Reading a nanobody interface through its mutations

The target is a secreted protein/lipoprotein from Amycolatopsis.

Target sequence: MTHHSTRFALAALATATGLGLSVSACSTHDSAAPTSSTPAPPPDPGTTTASPSDIAKQKATAAYLDMWEDVANVATTSDWQSPRLADHATGDALSVLSRQMYADHYNGLITKGKPVNTPVVQSVDSQDAPKTVMIRDCSDASNWLKYRADNGQLVDNESGGKHLITAEVKLAVDGAWRVTRFAIEGIGSC

Starting nanobody, numbered sequentially along the chain, as is the target: QVQLVESGGGLVQAGGSLRLSCAASGSLSNISEAGWYRQAPGKQRELVAAIFKNGKKPYADSVKGRFTISRDNAKNTVYLQMNSLKPGDTAVYYCNLLKSPGPYVFDYWGQGTQVTVSS

Predicted complex (target, then binder):
């Protein structure tokens, strides 16, 4: 029953969340800017600086899209132990993705293709110090299909169409944005 | 959405038996995995037993030979027969379904049923 312990080693996805040590995105640091002897030009009228909430929306949307790209890549082999699943997912999101990969692996299934996502930000929790972004996405999985790994036979395309996804994306303590949970509605929900 | 309702928990003496039932509000077709998990106070939830789509039935080492998972597709119900119960089996038991009719996963959990094994 070592595979049962391995499913609890999916709970060791907490070790994948410990990839915070490997997330070198925190390697970017801003030391004090060097002083310039050149007078600063006057600010241009009409120039707008991206707000903290605009930056958070952009980063959260990117993390959401990157998560589905990670999933599509890992699903080509159903490698449920891949550390790539934790690159842009954590918490409940990572747990369900890893469990799906494990189930597909054990059932001898792989998935080829990738979804077409059209995410829209629904909300941001704060204007000044955003840490949570909610996303709504009409995801099209029409070309993201499941096959038998041993012979390449198409197994099931029952849900290969448009699905509404809602997702929670949070700023982690290591500075990375990750999807923490998502919900997928049935085919035709958008 | 699929709803899961567990039943059959309760208080039992060590060495006794219980049968847990998990009634699903929808068809068990296209299930990648049906399973029973348990969580004791202060501990992480752990897999007890599962049925995969290919018919394999993995069990946790601690319950192997004592517990049997099964399902009845006509009744949309998953069962856990628990024999030779030990105080260490005391936990809340949760039913879980992973339904994957395509590339996306739908993860459903029941509310849980308490099992208490007295020494």
């Amino acid at each position: 029953m070592t595979h049962h312990s391995t499913r609890f080693a999916l709970a060791a996805l907490a070790t994948a969340t410990g990839l915070g040590l490997s997330v070198s995105a925190c390697s970017t640091h801003d030391s004090a800017a060097p002083t310039s002897s050149t007078p600063a030009p006057p600010p241009d009228p009409g120039t707008t600086t991206a707000s903290p909430s605009d930056i958070a929306k952009q980063k959260a949307t990117a993390a959401y899209l990157d998560m589905w790209e990670d999933v599509a890549n890992v699903a080509t082999t159903s490698d449920w132990q891949s550390p790539r699943l934790a690159d842009h997912a954590t918490g409940d999101a990572l747990s369900v993705l890893s469990r799906q990969m494990y189930a597909d692996h054990y059932n001898g299934l792989i998935t080829k293709g990738k979804p077409v996502n059209t995410p829209v930000v629904q909300s941001v929790d704060s204007q000044d110090a955003p840490k949570t972004v909610m996303i709504r996405d009409c995801s099209d999985a029409s070309n993201w299909l499941k096959y038998r790994a041993d012979n390449g036979q198409l197994v099931d395309n029952e849900s290969g169409g448009k699905h509404l996804i809602t997702a929670e994306v949070k700023l982690a303590v290591d500075g990375a944005w990750r999807v923490t949970r998502f919900a997928i509605e049935g085919i035709g929900s958008c | 959405q699929v709803q899961l309702v567990e039943s059959g928990g309760g208080l039992v003496q060590a060495g006794g038996s219980l049968r847990l039932s998990c009634a699903a509000s929808g068809s068990l077709s296209n299930i990648s995995e049906a399973g029973w998990y348990r969580q004791a106070p202060g501990k992480q939830r752990e897999l007890v037993a599962a049925i995969f789509k290919n018919g394999k039935k993995p069990y946790a080492d601690s319950v192997k030979g004592r517990f049997t998972i099964s399902r009845d597709n006509a009744k949309n119900t998953v069962y856990l027969q628990m024999n030779s119960l030990k105080p260490g089996d005391t936990a809340v038991y949760y039913c879980n379904l992973l339904k994957s009719p395509g590339p996306y996963v739908f993860d459903y959990w029941g509310q849980g049923t308490q099992v208490t094994v007295s020494s």

All structures here are computed, so every effect on binding is a prediction rather than a measurement.

Can you tell me whether Lys53Ser + Lys56Ile makes the nanobody a weaker predicted binder? Not weaker; it is predicted to be stronger, in fact. Both mutations lie in CDR2. Lys53 hydrogen-bonds to the target's Asn107 only through its backbone, whereas serine keeps that bond and adds one from its hydroxyl. Ile56 rests against the target's Tyr106, as the lysine did. The pose shifts, and the binder's Asn30 loses its bond to the target's Glu158. A short polar group beside an amide and a greasy one beside a ring both make sense, but we cannot divide the credit. This design becomes the parent.

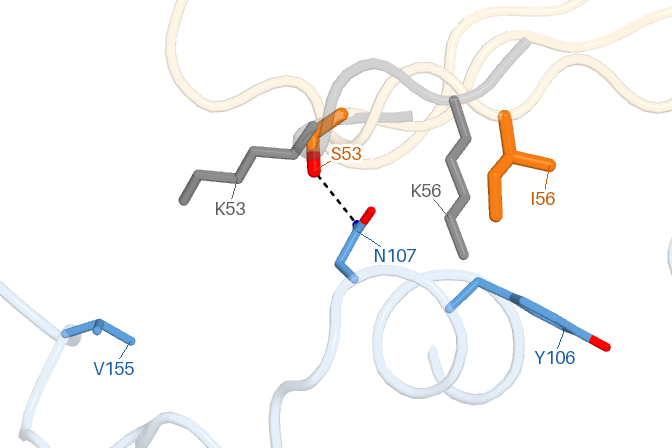
Lys53Ser + Lys56Ile near the target's Tyr106 and Asn107, with old side chains in gray, new ones in orange and target residues in blue. The close-ups each come from a single predicted structure, whose polar contacts are dashed; the text goes by what most predictions agree on, which may be fewer bonds.

What is the binding verdict on Leu98Pro + Ser100Arg? Very unfavorable: predicted binding is far weaker. In the parent's CDR3, Leu98 lies against the target's Arg99, and Ser100 hydrogen-bonds to the target's Lys146 through both backbone and side chain. The variant has no reliable pose, so we can only reason from what is removed. Proline may distort the base of the loop, and arginine would bring a bulky positive charge close to a lysine. The parent stays.

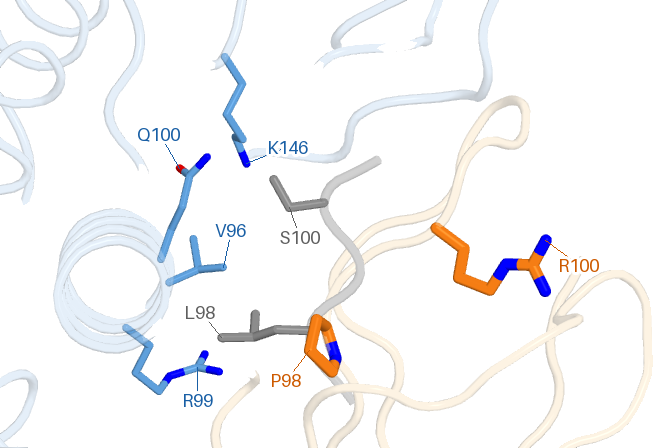
Leu98Pro + Ser100Arg laid onto the parent's pose, with the target's Val96, Arg99, Gln100 and Lys146.

True or false: Asn54Leu + Pro101Thr would boost predicted affinity. False; it falls steeply. Asn54 in CDR2 bonds to the backbone of the target's Tyr106, and its own backbone bonds to the target's Asn107. Pro101 in CDR3 only grazes the target's Asp156 and Glu158. Again no trustworthy pose emerges. Since leucine's side chain cannot form hydrogen bonds, position 54 is the likelier culprit, though neither mutation is tested alone. Both are dropped.

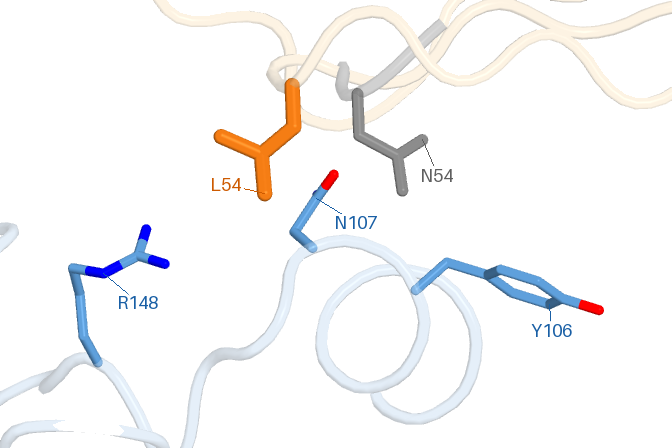
Asn54Leu beside the target's Tyr106, Asn107 and Arg148.

After Glu33Met, how well does this binder bind? Far better than before, by prediction. Glu33 in CDR1 hardly reaches the target's Ala103, while methionine settles against the target's Tyr102. This patch of helix offers a methyl group and an aromatic ring, poor company for a carboxylate that must give up water to approach. A flexible, nonpolar side chain probably avoids that cost while adding packing. Here a single mutation earns the credit, and it joins the parent.

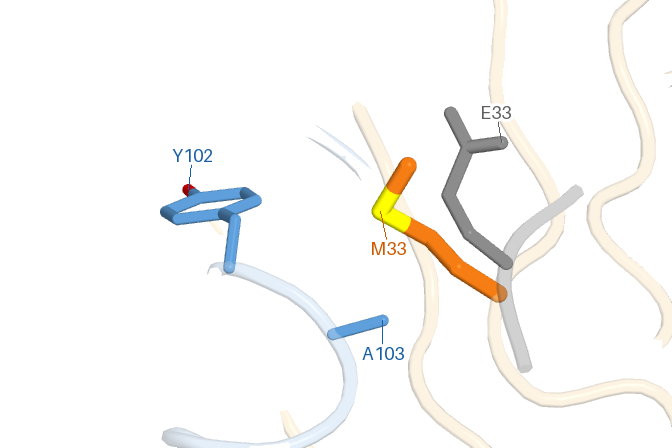
Glu33Met with the target's Tyr102 and Ala103.

Does Ser32Ile, next door, strengthen the nanobody's hold? No, predicted binding gets weaker. The binder's backbone at this position bonds to the target's Asn107 with either residue, and isoleucine adds packing on the target's Ala103. Those contacts do not explain the loss, a reminder that an extra contact need not make a better design. The parent keeps its serine.

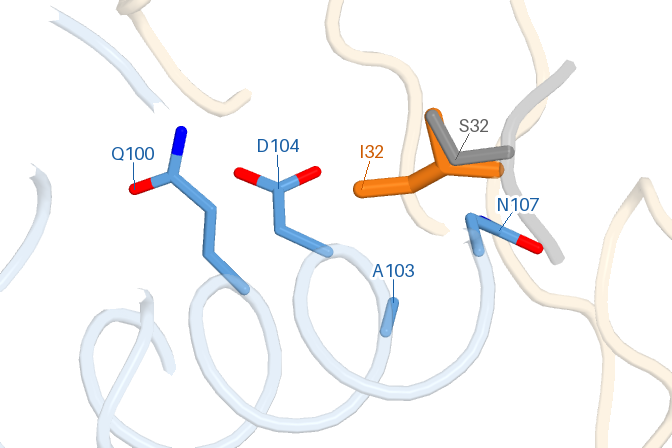
Ser32Ile among the target's Gln100, Ala103, Asp104 and Asn107.

Compare the Pro101Glu variant with the parent: which binds more tightly? Neither; the predictions look equivalent. Proline skims the target's Asn157, Glu158 and Ser159. Glutamate instead reaches the backbone of the target's Ile187 with a hydrogen bond, and the binder's Pro103 gains contact with the target's Ala141. A bond at the margin of an interface may be worth little more than the bonds to water it replaces. The mutation is not kept.

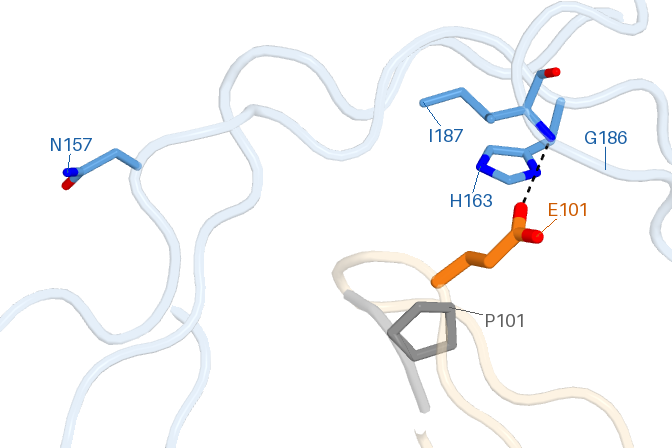
Pro101Glu with the target's Asn157, His163, Gly186 and Ile187.

Would you expect Pro58Asn to make this a weaker binder? It is actually predicted to be a stronger one. Pro58 in CDR2 only brushes the target's Tyr102. Asparagine hydrogen-bonds to both Tyr102 and Tyr106 of the target and also packs against the latter, while the binder's framework residue Leu47 comes to rest on Tyr102. Tyrosine offers a hydroxyl as well as a ring, and an amide can plausibly use both, where proline has no polar side chain to offer. Asn58 is carried forward.

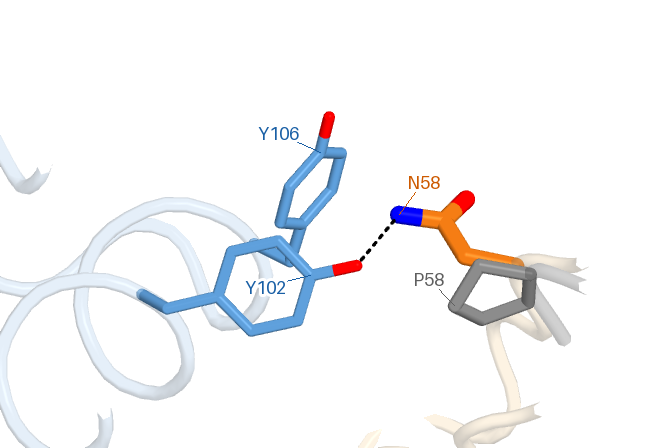
Pro58Asn beside the target's Tyr102 and Tyr106.

What is the verdict on Phe106Tyr? Indifferent: no real change in predicted binding. The binder's Phe106, in CDR3, lies over the target's Ile184, Glu185 and Gly186. Tyrosine keeps the packing on Ile184 and hydrogen-bonds to the target's His163 and the backbone of Glu185, but the binder's Tyr104 loses packing on the target's Ser139. Gains and losses may cancel, and either ring seems to serve. The parent keeps phenylalanine.

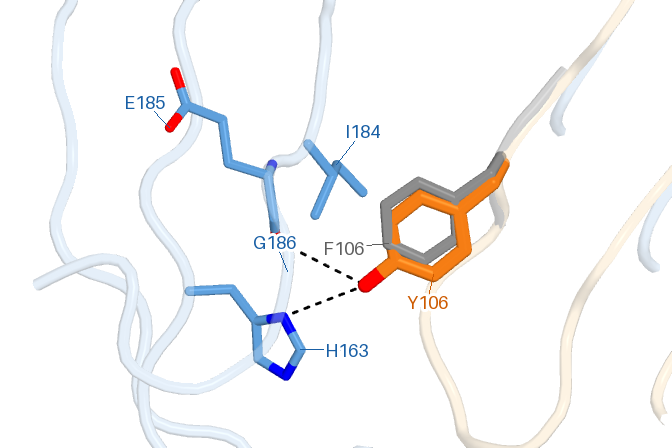
Phe106Tyr with the target's His163, Ile184, Glu185 and Gly186.

True or false: Phe52Val + Asp107Leu would raise predicted affinity. False; it drops a long way. Phe52 in CDR2 spans the target's Tyr102, Ala103 and Tyr106, and the smaller valine reaches only the tyrosines. The binder's Asp107, in CDR3, forms a salt bridge with the target's Arg99; leucine retains the packing on the target's Val96 but cannot pair with a charge. The binder's Met33 and Tyr37 pick up contacts with Arg99, and its Ile56 with the target's Tyr106. Yet Leu47 and Asn58 lose their contacts with the target's Tyr102, and Ser53 loses its backbone bond to the target's Asn107. The missing ring, the missing charge or both could be responsible. Neither mutation is kept.

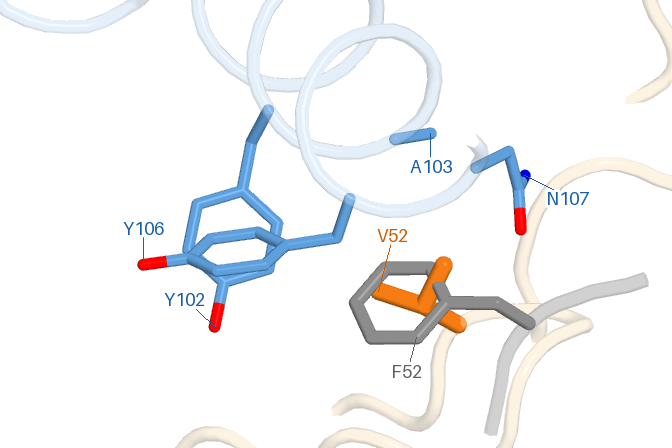
Phe52Val facing the target's Tyr102, Ala103, Tyr106 and Asn107.

With Ser53Tyr + Tyr104His, how well does the nanobody bind? Less well than before, according to the prediction. Tyrosine at binder position 53 keeps the backbone bond to the target's Asn107 but trades serine's side-chain bond for packing. In CDR3, Tyr104 nestles among the target's Trp68, Ser139, Ala141, Trp144, His163, Ile165 and Ile184, and hydrogen-bonds to Ser139. Histidine loses Ser139, Ala141 and Ile165, which suggests it is too small for this largely nonpolar pocket. Each mutation gives up a hydrogen bond, so either may contribute. The parent is unchanged.

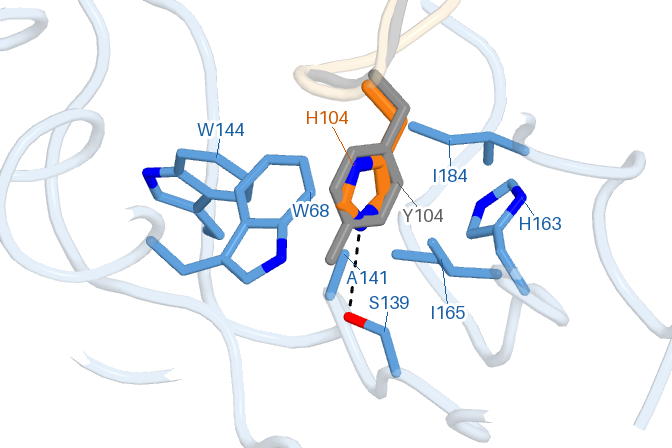
Tyr104His among the target's Trp68, Ser139, Ala141, Trp144, His163, Ile165 and Ile184.

Does Ser32Ile + Pro103Gly strengthen the hold on the target? Yes, predicted binding strengthens. Ile32 keeps the backbone bond to the target's Asn107 and now packs on the target's Gln100 as well as Ala103. Glycine in CDR3 gives up proline's contact with the target's Trp144 but preserves the backbone bond to Gln100. Elsewhere, the binder's Tyr104 gains a backbone bond to Gln100, its Val105 meets the target's Phe182, and its Asn54 packs on Asn107, although its Phe106 leaves the target's Gly186.

Recall that Ser32Ile alone fared worse, in a parent without Asn58. Perhaps glycine lets the loop settle in a way that accommodates isoleucine, but glycine is never tried alone. Both mutations enter the parent.

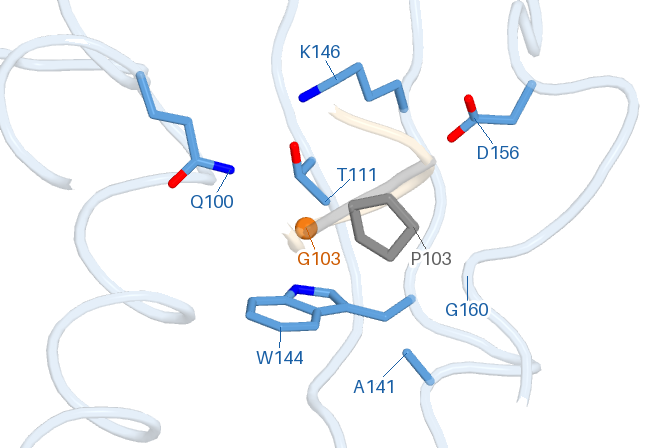
Pro103Gly with the target's Gln100, Ala141, Trp144 and Lys146.

Which binds more tightly, the Pro101Gln + Gly103Ser variant or the parent? The parent is predicted to. Where Pro101 scarcely meets the target's Asp156, glutamine packs on the target's His163 and Ile187 and bonds to the Ile187 backbone. Serine keeps the backbone bond to the target's Gln100, packs on the target's Trp144, and bonds to the backbone of Trp144 and Leu145. But the pose shifts: the binder's Ile32 and Ser100 lose contacts with Gln100, and its Asn54 stops packing on the target's Asn107. The local gains seem to come at the expense of the fit along the helix, and the pair is dropped.

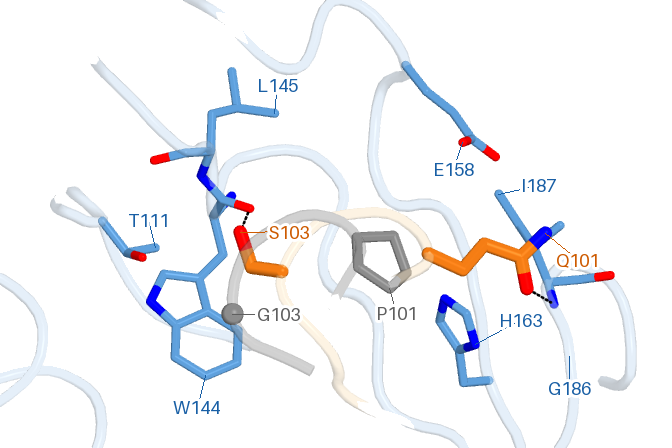
Pro101Gln + Gly103Ser with the target's Trp144, Leu145, His163 and Ile187.

Might Pro101Ile make this a weaker binder? Not weaker, just equivalent in the prediction. Isoleucine trades proline's glancing contact with the target's Asp156 for equally faint ones with the target's Glu158, Ser159 and Gly160. The binder's Ser100 and Tyr104 lose hydrogen bonds to the target's Gln100, and Tyr104 loses packing on the target's Trp68, without evident cost. With glutamate also neutral, position 101 appears tolerant. Proline stays.

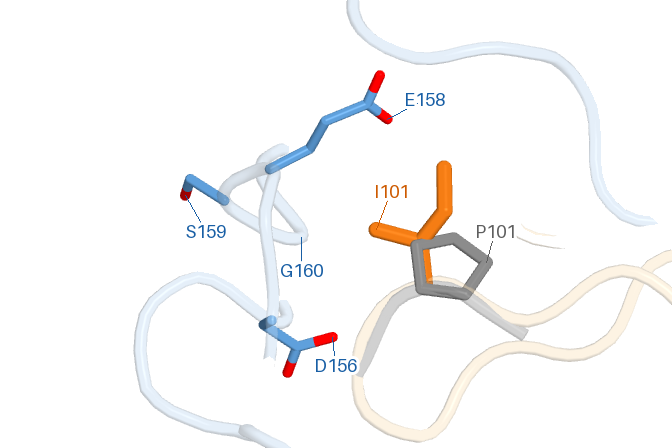
Pro101Ile near the target's Asp156, Glu158, Ser159 and Gly160.

And the verdict on Pro101Phe + Gly103Ala? Unfavorable: weaker predicted binding. Phenylalanine reaches beyond proline to the target's Glu158 and Ile187, while alanine keeps the backbone bond to the target's Gln100 and adds packing on Trp144. The pose shifts again. The binder's Ile32 and Ser100 lose contacts with Gln100, and its Gly102 loses a backbone bond to the target's Lys146. As with serine, a side chain at binder position 103 may displace the loop, though both designs also alter position 101. The parent stands.

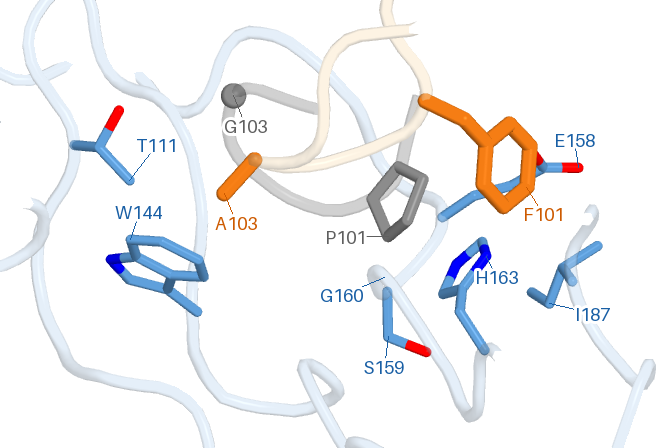
Pro101Phe + Gly103Ala with the target's Trp144, Glu158 and Ile187.

True or false: Ser100Gly + Gly102Gln would boost predicted affinity. False; it stays about level. The binder's Ser100 bonds to the target's Gln100 and Lys146, whereas glycine offers only a backbone bond to Lys146. Glutamine at binder position 102 retains the backbone bonds to the target's Lys146 and Asp156 and adds packing on Trp144, Asp156 and Gly160. Meanwhile the binder's Ile32 loses the target's Gln100, and its Tyr104 loses the target's Ile165. The exchange looks even, and the pair is not kept.

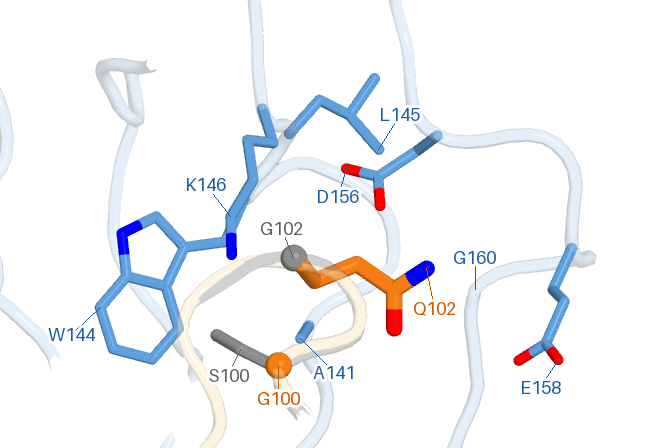
Ser100Gly + Gly102Gln with the target's Trp144, Lys146, Asp156 and Gly160.

The best design overall carries Ser32Ile + Glu33Met + Lys53Ser + Lys56Ile + Pro58Asn + Pro103Gly. It has a confidently modelled interface and is predicted to bind far better than the starting nanobody.

Its sequence: QVQLVESGGGLVQAGGSLRLSCAASGSLSNIIMAGWYRQAPGKQRELVAAIFSNGIKNYADSVKGRFTISRDNAKNTVYLQMNSLKPGDTAVYYCNLLKSPGGYVFDYWGQGTQVTVSS

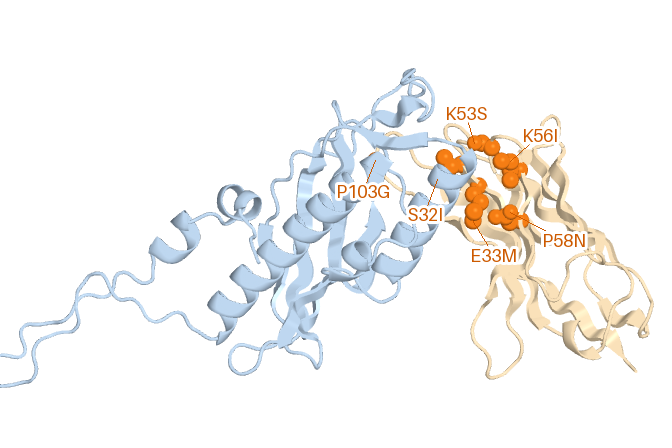
The whole final complex, with the target in pale blue, the binder in pale orange and side chains that differ from the start as orange spheres.

So what does this target want? Along its helical face at Tyr102, Ala103, Tyr106 and Asn107, the predictions favor nonpolar packing from binder positions 33 and 52, as methionine and phenylalanine, with small hydrogen-bonding side chains at 53, 54 and 58. In CDR3 they favor Tyr104 filling the pocket by the target's Trp68 and Trp144, an aromatic ring at 106 over the target's Ile184, and Leu98 and Asp107 beside the target's Arg99. Gly103 is favored in company with Ile32, and binder position 101 gains nothing from the alternatives tried.

The predictions argue against glutamate at binder position 33. More tentatively, since the evidence comes from paired mutations, they argue against shrinking the rings at 52 and 104, making 54 or 107 greasy, putting proline at 98 or arginine at 100, and adding contacts at the CDR3 tip that disturb the fit along the target's helix.